# Designing a minibinder for 2-hydroxychromene-2-carboxylate isomerase

Target, a bacterial 2-hydroxychromene-2-carboxylate isomerase: MSKRVEFFFDYVSSYSYLANSQLATLGADEIVYRPMLLGGVLKATGNTPPMQVQARGNYLVRDLQRWADHYQVPFRMNPLFPQNTLKALRLALVAKRAGRFEALHQPMFDAIWVHGRDLSDDAVLLDLVTRAGLDPEQSLQQCAEDSIKAELQANTDEAVSRGAFGAPTLFVNGEMYFGNDRLDFVRAALASR

Starting binder: MSEDIKELIELLQEAADSGETSNFISPEHARRQIEKYTNSDDDDDDEAAYFLFLFLYFLFFLP

This is the structural model for those sequences.
């Protein structure tokens, strides 16, 4: 039986960046990357959350760094958080159709979570797609195509319909796992087939 | 601008003004984003609503 994992993510999610760094260790035969709009998932599944406390925000930044240290990957909290990653996610789909997904995907995550860049900035996106071997102007035009818009929305709607309530969300054999801190369970599910 | 987007912007402005943001979300970045979407002529996009809702969610919590 093919060992397949589906990885629903948004580049705005720092925990998606962390989980992404570990996907190669899961023992999967195939990783199916599913860009989705985290804002759409959160809007569909929840009311406005309760009052923010500064202590929790401070803890989350430290927690992210602890996970990054544990995974031995670079990480820097982006002072421009949160960002509108709509075009970045659409460009991931453009790159996937062009056979250049891997050349764009990791640099996109690195731009926001290692290099402190703004993924809502067209100049940043044009640089990333150029380095991935894509025509920058054509790629941005393709982000406006109905089929690309519809695919991102469909991935978002599918995540919600399958029970996702945040990012990252992984599926193995129809079972949902939420968060980079559940990857040991994902690994076990793939090994037990 | 839709009434849903106007309400989201108002909630974001109130949160930013209260000083309840943290080092997780920069108050200066929050104010710049609110201004960007308040002054946008291009405000009927569902995707803008998704981003503004995401922003409000992170001002209160990330699960």
């Amino acid at each position: 039986m093919s060992k397949r994992v589906e990885f629903f993510f948004d580049y705005v999610s720092s925990y998606s960046y962390l989980a992404n760094s570990q996907l190669a260790t899961l023992g999967a035969d195939e990783i199916v990357y599913r860009p989705m709009l985290l804002g759409g998932v959160l809007k569909a599944t929840g009311n406005t959350p309760p009052m923010q406390v500064q202590a929790r925000g401070n803890y989350l930044v430290r927690d992210l760094q602890r996970w990054a240290d544990h995974y031995q990957v670079p990480f820097r909290m982006n002072p421009l958080f949160p960002q509108n990653t709509l075009k970045a996610l659409r460009l991931a789909l453009v790159a996937k159709r062009a056979g250049r997904f891997e050349a764009l995907h990791q640099p996109m995550f690195d731009a926001i979570w290692v290099h402190g860049r703004d993924l809502s900035d067209d100049a940043v996106l044009l640089d990333l797609v150029t380095r991935a071997g894509l025509d920058p102007e054509q790629s941005l035009q393709q982000c406006a195509e109905d089929s690309i818009k519809a695919e991102l929305q469909a991935n978002t709607d599918e995540a919600v319909s399958r029970g996702a309530f945040g990012a990252p969300t992984l599926f193995v054999n129809g079972e949902m796992y939420f968060g980079n801190d559940r990857l040991d369970f994902v690994r076990a599910a793939l090994a037990s087939r | 601008m839709s009434e849903d987007i106007k309400e989201l912007i108002e909630l974001l402005q109130e949160a930013a003004d209260s000083g309840e943001t943290s080092n997780f979300i920069s108050p200066e970045h929050a104010r710049r984003q609110i201004e960007k979407y308040t002054n946008s002529d291009d405000d009927d996009d569902d995707e803008a609503a998704y981003f503004l809702f995401l922003f409000l969610y992170f001002l209160f919590f990330l699960p």

All structures and effects here are computational: prediction, not an assay, decides each outcome.

## Candidate 1

Problem: Does F24Y/L59F/F60W disrupt the binder's association with the target?

Solution: No, predicted association is about the same. The pose shifts, and Y24 keeps target G57 and F81 but loses L60, V61 and M77. F59 trades a backbone hydrogen bond to target Q52 for packing on L60 and F81, while W60 only grazes target M51. Gains and losses may cancel.

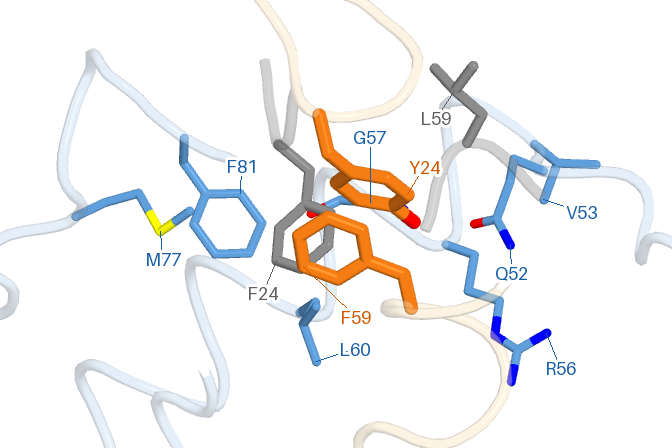
F24Y/L59F near target G57, L60 and F81, with old side chains gray, new ones orange and target residues blue. These views use one predicted model apiece and draw its polar contacts as dashes; the text goes by what most predictions agree on, which may be fewer bonds.

## Candidate 2

Problem: Does F51R reduce how well the binder holds onto the target?

Solution: Yes, the predicted hold is reduced. F51, in helix 3, packs against target P82, Q83 and N84. With arginine the binder cannot be placed reliably, which suggests that a flexible, charged chain is a poor substitute for the ring.

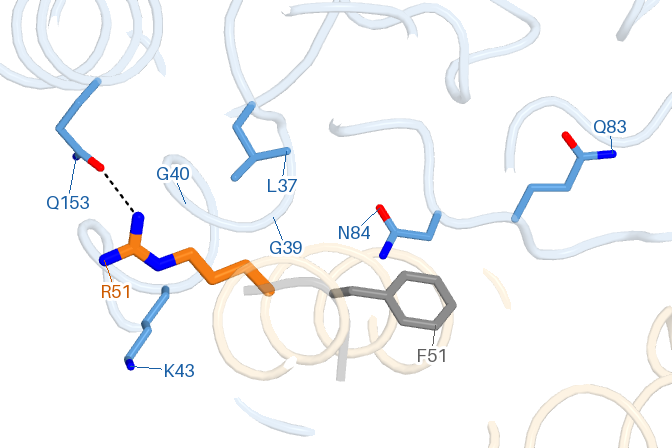
F51R near target Q83 and N84.

## Candidate 3

Problem: If P63L were the only difference from the running best, would binding remain the same?

Solution: Yes, predicted binding stays about level. Neither residue makes lasting target contact from the binder's tail, and losing binder T21's backbone hydrogen bond to target Q54 seems to cost little.

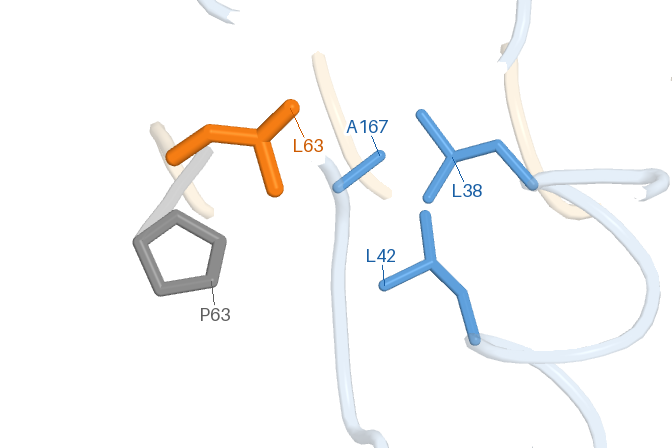
P63L with target L38, L42 and A167.

## Candidate 4

Problem: Is Y57V harmful or helpful?

Solution: Neither, apparently, in the prediction. Valine at this helix 3 position loses target P49 but keeps L42, so a small nonpolar side chain seems sufficient.

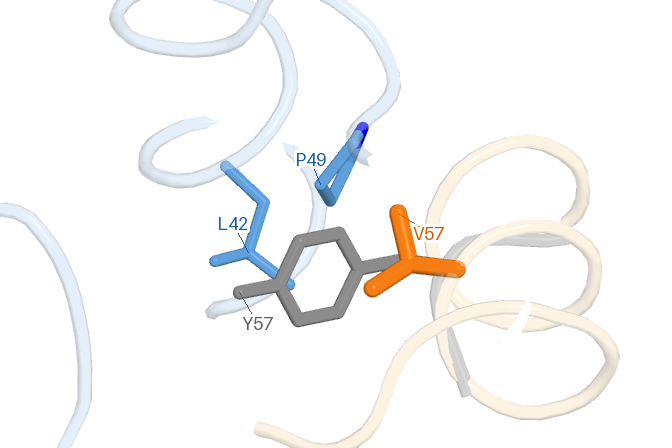
Y57V near target L42 and P49.

## Candidate 5

Problem: How does F55L affect this binder compared with the running best?

Solution: It is predicted to outperform the running best and is carried forward. Both side chains pack on target P82 from helix 3, and binder F24 now also reaches target L64. Leucine may let the binder settle better, though the contacts at position 55 do not explain the gain.

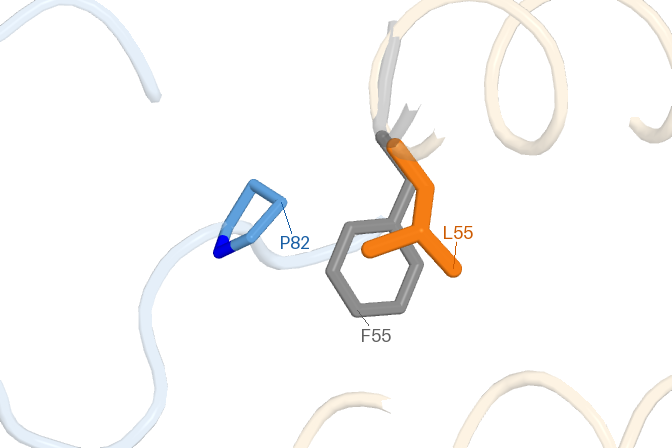
F55L beside target P82.

## Candidate 6

Problem: Does N23G/L54Q/Y57H disrupt association with the target?

Solution: Yes, predicted association weakens. G23 loses the loop's hydrogen bonds to target Q54 and N58. In helix 3, binder Q54 gives up target L38 and hydrogen-bonds to the G39 backbone, while H57 keeps target L42. This candidate cannot separate the three effects.

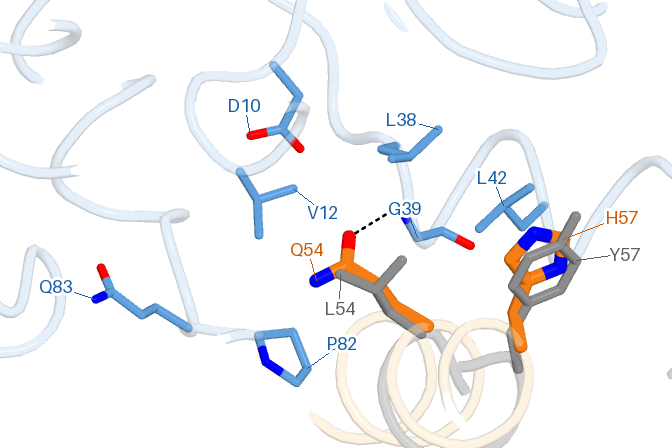
L54Q/Y57H near target V12, L38, G39 and L42.

## Candidate 7

Problem: Does L55I/F60Y/F61V loosen the binder's hold?

Solution: Yes, the modelled hold loosens. I55 still meets target P82, and binder V61 keeps target P49 and P50. Y60 trades a backbone hydrogen bond with target Q52 for packing on P49, and binder F24 loses target L64. The β-branched isoleucine and valine may suit helix 3 poorly, but no change is isolated.

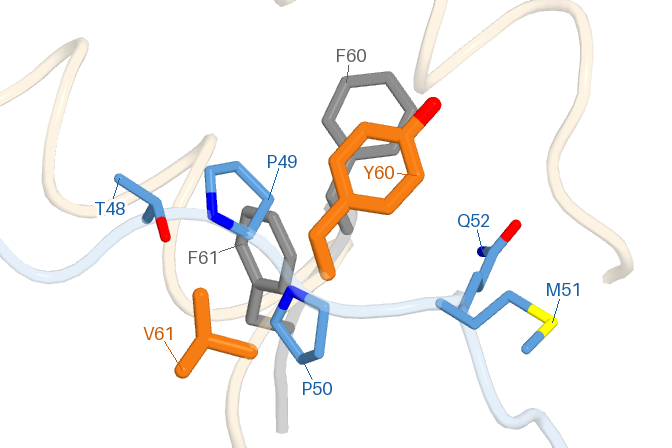
F60Y/F61V near target P49, P50 and Q52.

## Candidate 8

Problem: With L54Q as the only difference, would binding remain the same?

Solution: No, it is predicted to decrease. Binder L54 packs against target V12, L38 and G39, whereas glutamine keeps only G39. Its hydrogen bond to that residue's backbone apparently cannot repay the lost hydrophobic packing. This change may also account for candidate 6's decline.

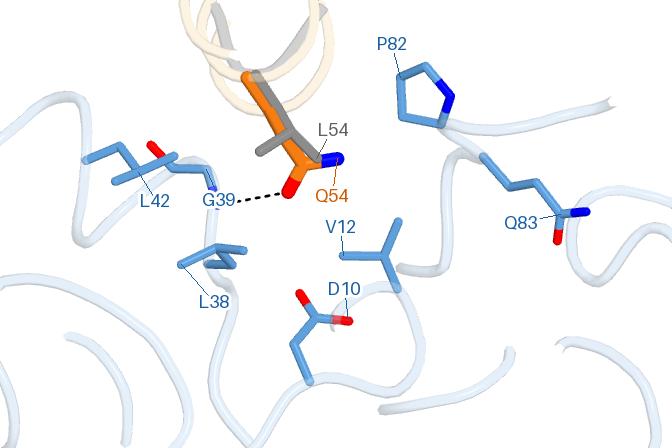
L54Q near target V12, L38 and G39.

## Candidate 9

Problem: Is N23E/F24V/L62V harmful or helpful?

Solution: Neither, going by the prediction. E23 loses the hydrogen bonds to target Q54 and N58, V24 retains only target G57 and F81, and V62 keeps target L60 but loses R56. The contacts do not explain why these losses are tolerated.

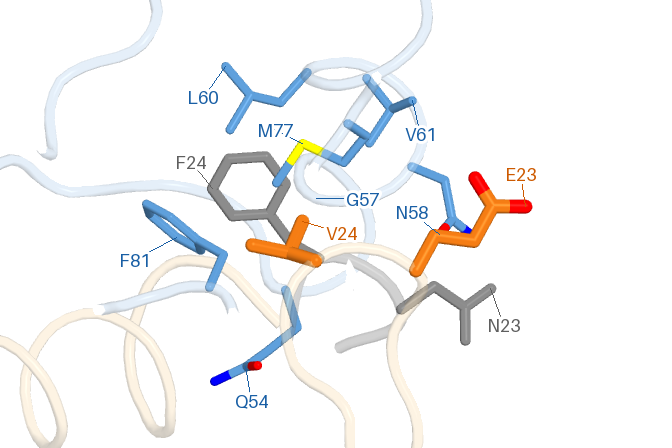
N23E/F24V near target N58, G57 and F81.

## Candidate 10

Problem: How does S22P/F53Y/F61H compare with the running best?

Solution: It is predicted to do better, and all three changes are kept. P22, like serine, only brushes the target from its loop. In helix 3, Y53 keeps target K43 and swaps L42 for N47, while H61 retains target P49 and P50 and hydrogen-bonds to the T48 backbone. Rings with polar groups may suit this exposed target loop, but the credit cannot be divided.

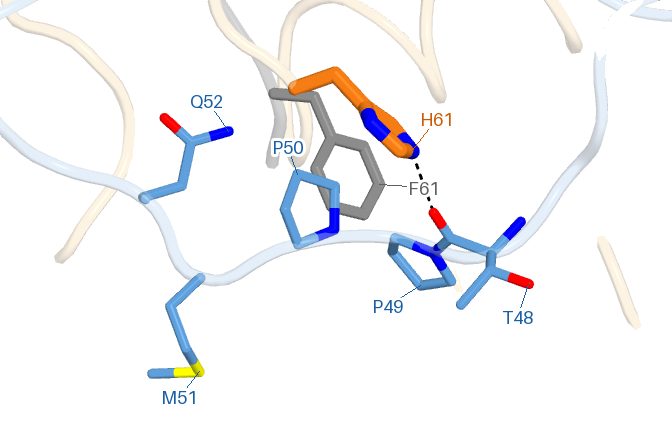
F61H near target T48, P49 and P50.

## Candidate 11

Problem: Does A49S disrupt association?

Solution: No, predicted association is essentially unaffected. Serine gives this helix 3 position a hydrogen bond to target K43, while binder E47 loses target Q153. A bond to a flexible lysine may be worth little, since water competes for it.

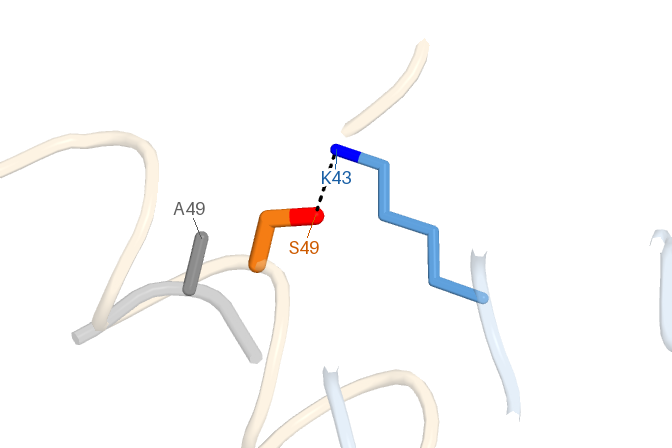
A49S beside target K43.

## Candidate 12

Problem: Does E47A reduce the binder's hold?

Solution: No, the predicted hold barely changes. Alanine in helix 3 keeps target L86 but loses L37, Q153 and the salt bridge with R90. That charge pair therefore seems dispensable.

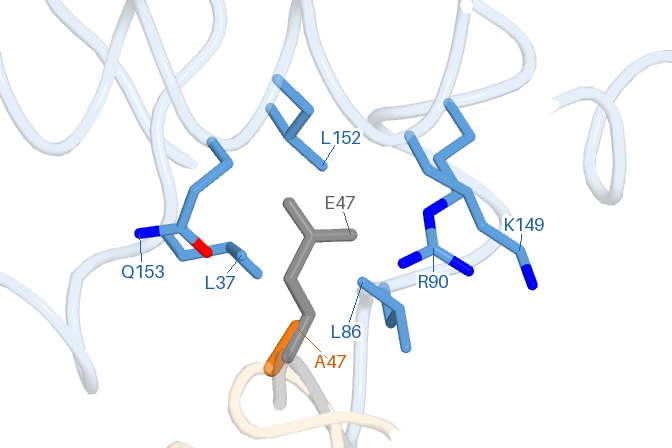
E47A near target L86, R90 and Q153.

## Candidate 13

Problem: If L62Y were the only difference, would binding stay the same?

Solution: Yes, it is expected to stay about the same. Leucine in the binder's tail packs on target V53 and R56, while tyrosine merely skims Q52 and R56. Leucine's contacts apparently contribute little.

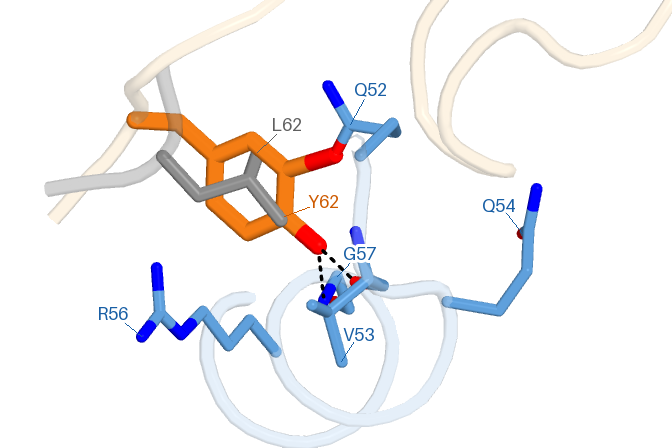
L62Y near target Q52, V53 and R56.

## Candidate 14

Problem: Is F24D harmful or helpful?

Solution: Very harmful, according to the prediction. In the binder's loop, F24 covers target G57, L60, V61, M77 and F81. Aspartate keeps only V61 and M77, and binder N23 loses its hydrogen bond to target N58. Since valine was tolerated in candidate 9, charge against this nonpolar patch probably matters more than lost size.

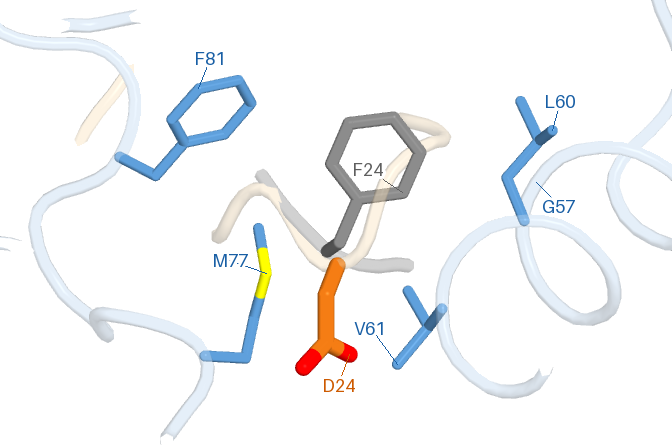
F24D near target V61, M77 and F81.

## Candidate 15

Problem: How does F24L fare against the running best?

Solution: It is predicted to underperform, though less severely than aspartate. Leucine keeps the patch except for target V61, while binder K36 and E47 lose hydrogen bonds to target S120 and Q153. A flat ring may fit better, but valine's tolerance, alongside other changes in an earlier design, argues against a strict requirement.

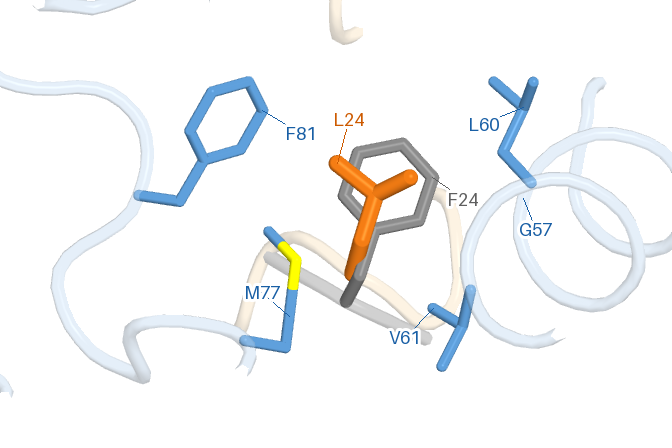
F24L near target L60, V61 and F81.

## Candidate 16

Problem: Does D4E/F24Y/Y50I disrupt association?

Solution: No, predicted association is promoted, and this becomes the running best. The longer E4 forms a salt bridge from helix 1 to target K43, and Y24 preserves phenylalanine's contacts. I50, in helix 3, keeps target G39 but gives up L37, G40, K43 and Q153. Removing tyrosine may free K43 for the salt bridge, although no change is tested alone.

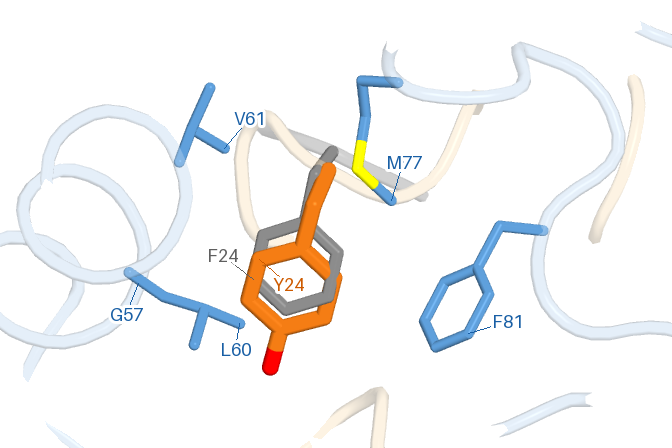
F24Y near target G57, V61, M77 and F81.

## Candidate 17

Problem: Does I25F weaken the binder's hold?

Solution: Yes, the predicted hold weakens. Both loop residues pack on target P82, so the ring adds no partner, and binder F60 loses target P50. The extra bulk may nudge the binder out of place.

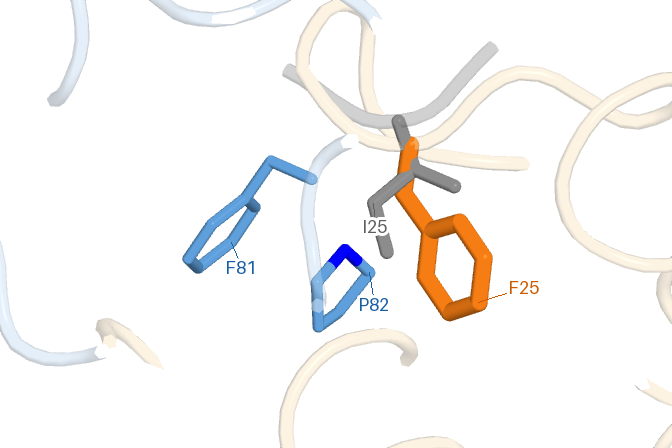
I25F near target F81 and P82.

## Candidate 18

Problem: With L62G as the only difference, would binding remain the same?

Solution: No, it is predicted to increase, and the change is kept. Leucine packs on target R56 and L60, whereas glycine only grazes G57 and L60. Elsewhere, binder L11 gains target M51, and Y24 trades target L60 for N58. As valine and tyrosine bring no gain here, glycine's flexibility may be what helps, letting the tail settle.

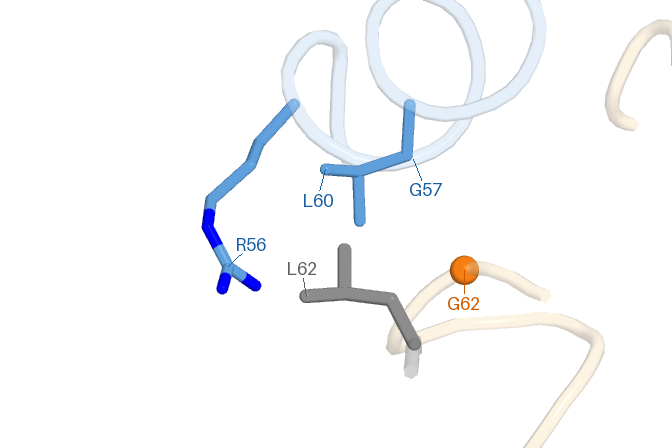
L62G near target R56, G57 and L60.

## What this target wants

Candidate 18 is the best design overall, predicted to bind far better than the start, with a confidently modelled interface. It carries D4E/S22P/F24Y/Y50I/F53Y/F55L/F61H/L62G.

Final binder: MSEEIKELIELLQEAADSGETPNYISPEHARRQIEKYTNSDDDDDDEAAIFLYLLLYFLFHGP

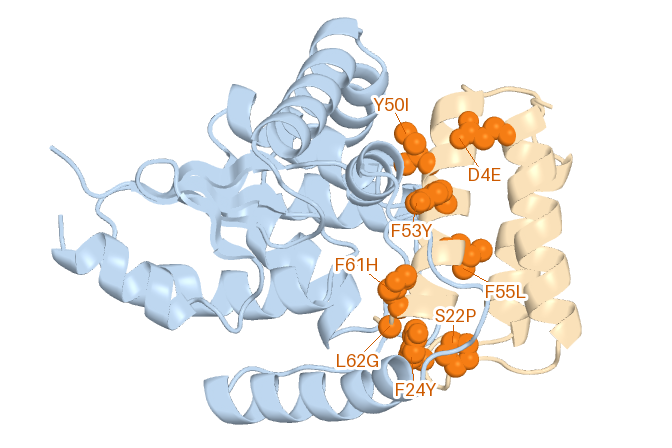
The final complex, with the target pale blue, the binder pale orange and changed side chains as orange spheres.

The predictions favor a largely nonpolar interface carried by helix 3 and the loop around binder position 24. That position suits phenylalanine or tyrosine against target V61, M77 and F81. Helix 3 does best with phenylalanine at 51 against target P82 to N84, leucine at 54 against target V12 and L38, and leucine at 55 against target P82. In the tail, glycine is favored at 62, with binder P63 ending up on target L60, L64, M77 and F81.

Binder Y53 and H61 hydrogen-bond to the backbone of the target's N47–T48 stretch in improved designs, and binder E4 pairs with target K43, but each helps only as part of a group so far as these candidates show. Binder positions 47, 49 and 57 tolerate small side chains.

The predictions disfavor aspartate at binder position 24 most strongly, along with leucine there, phenylalanine at 25, arginine at 51 and glutamine at 54. They favor keeping charged and polar side chains out of the nonpolar core, even when one offers a new hydrogen bond.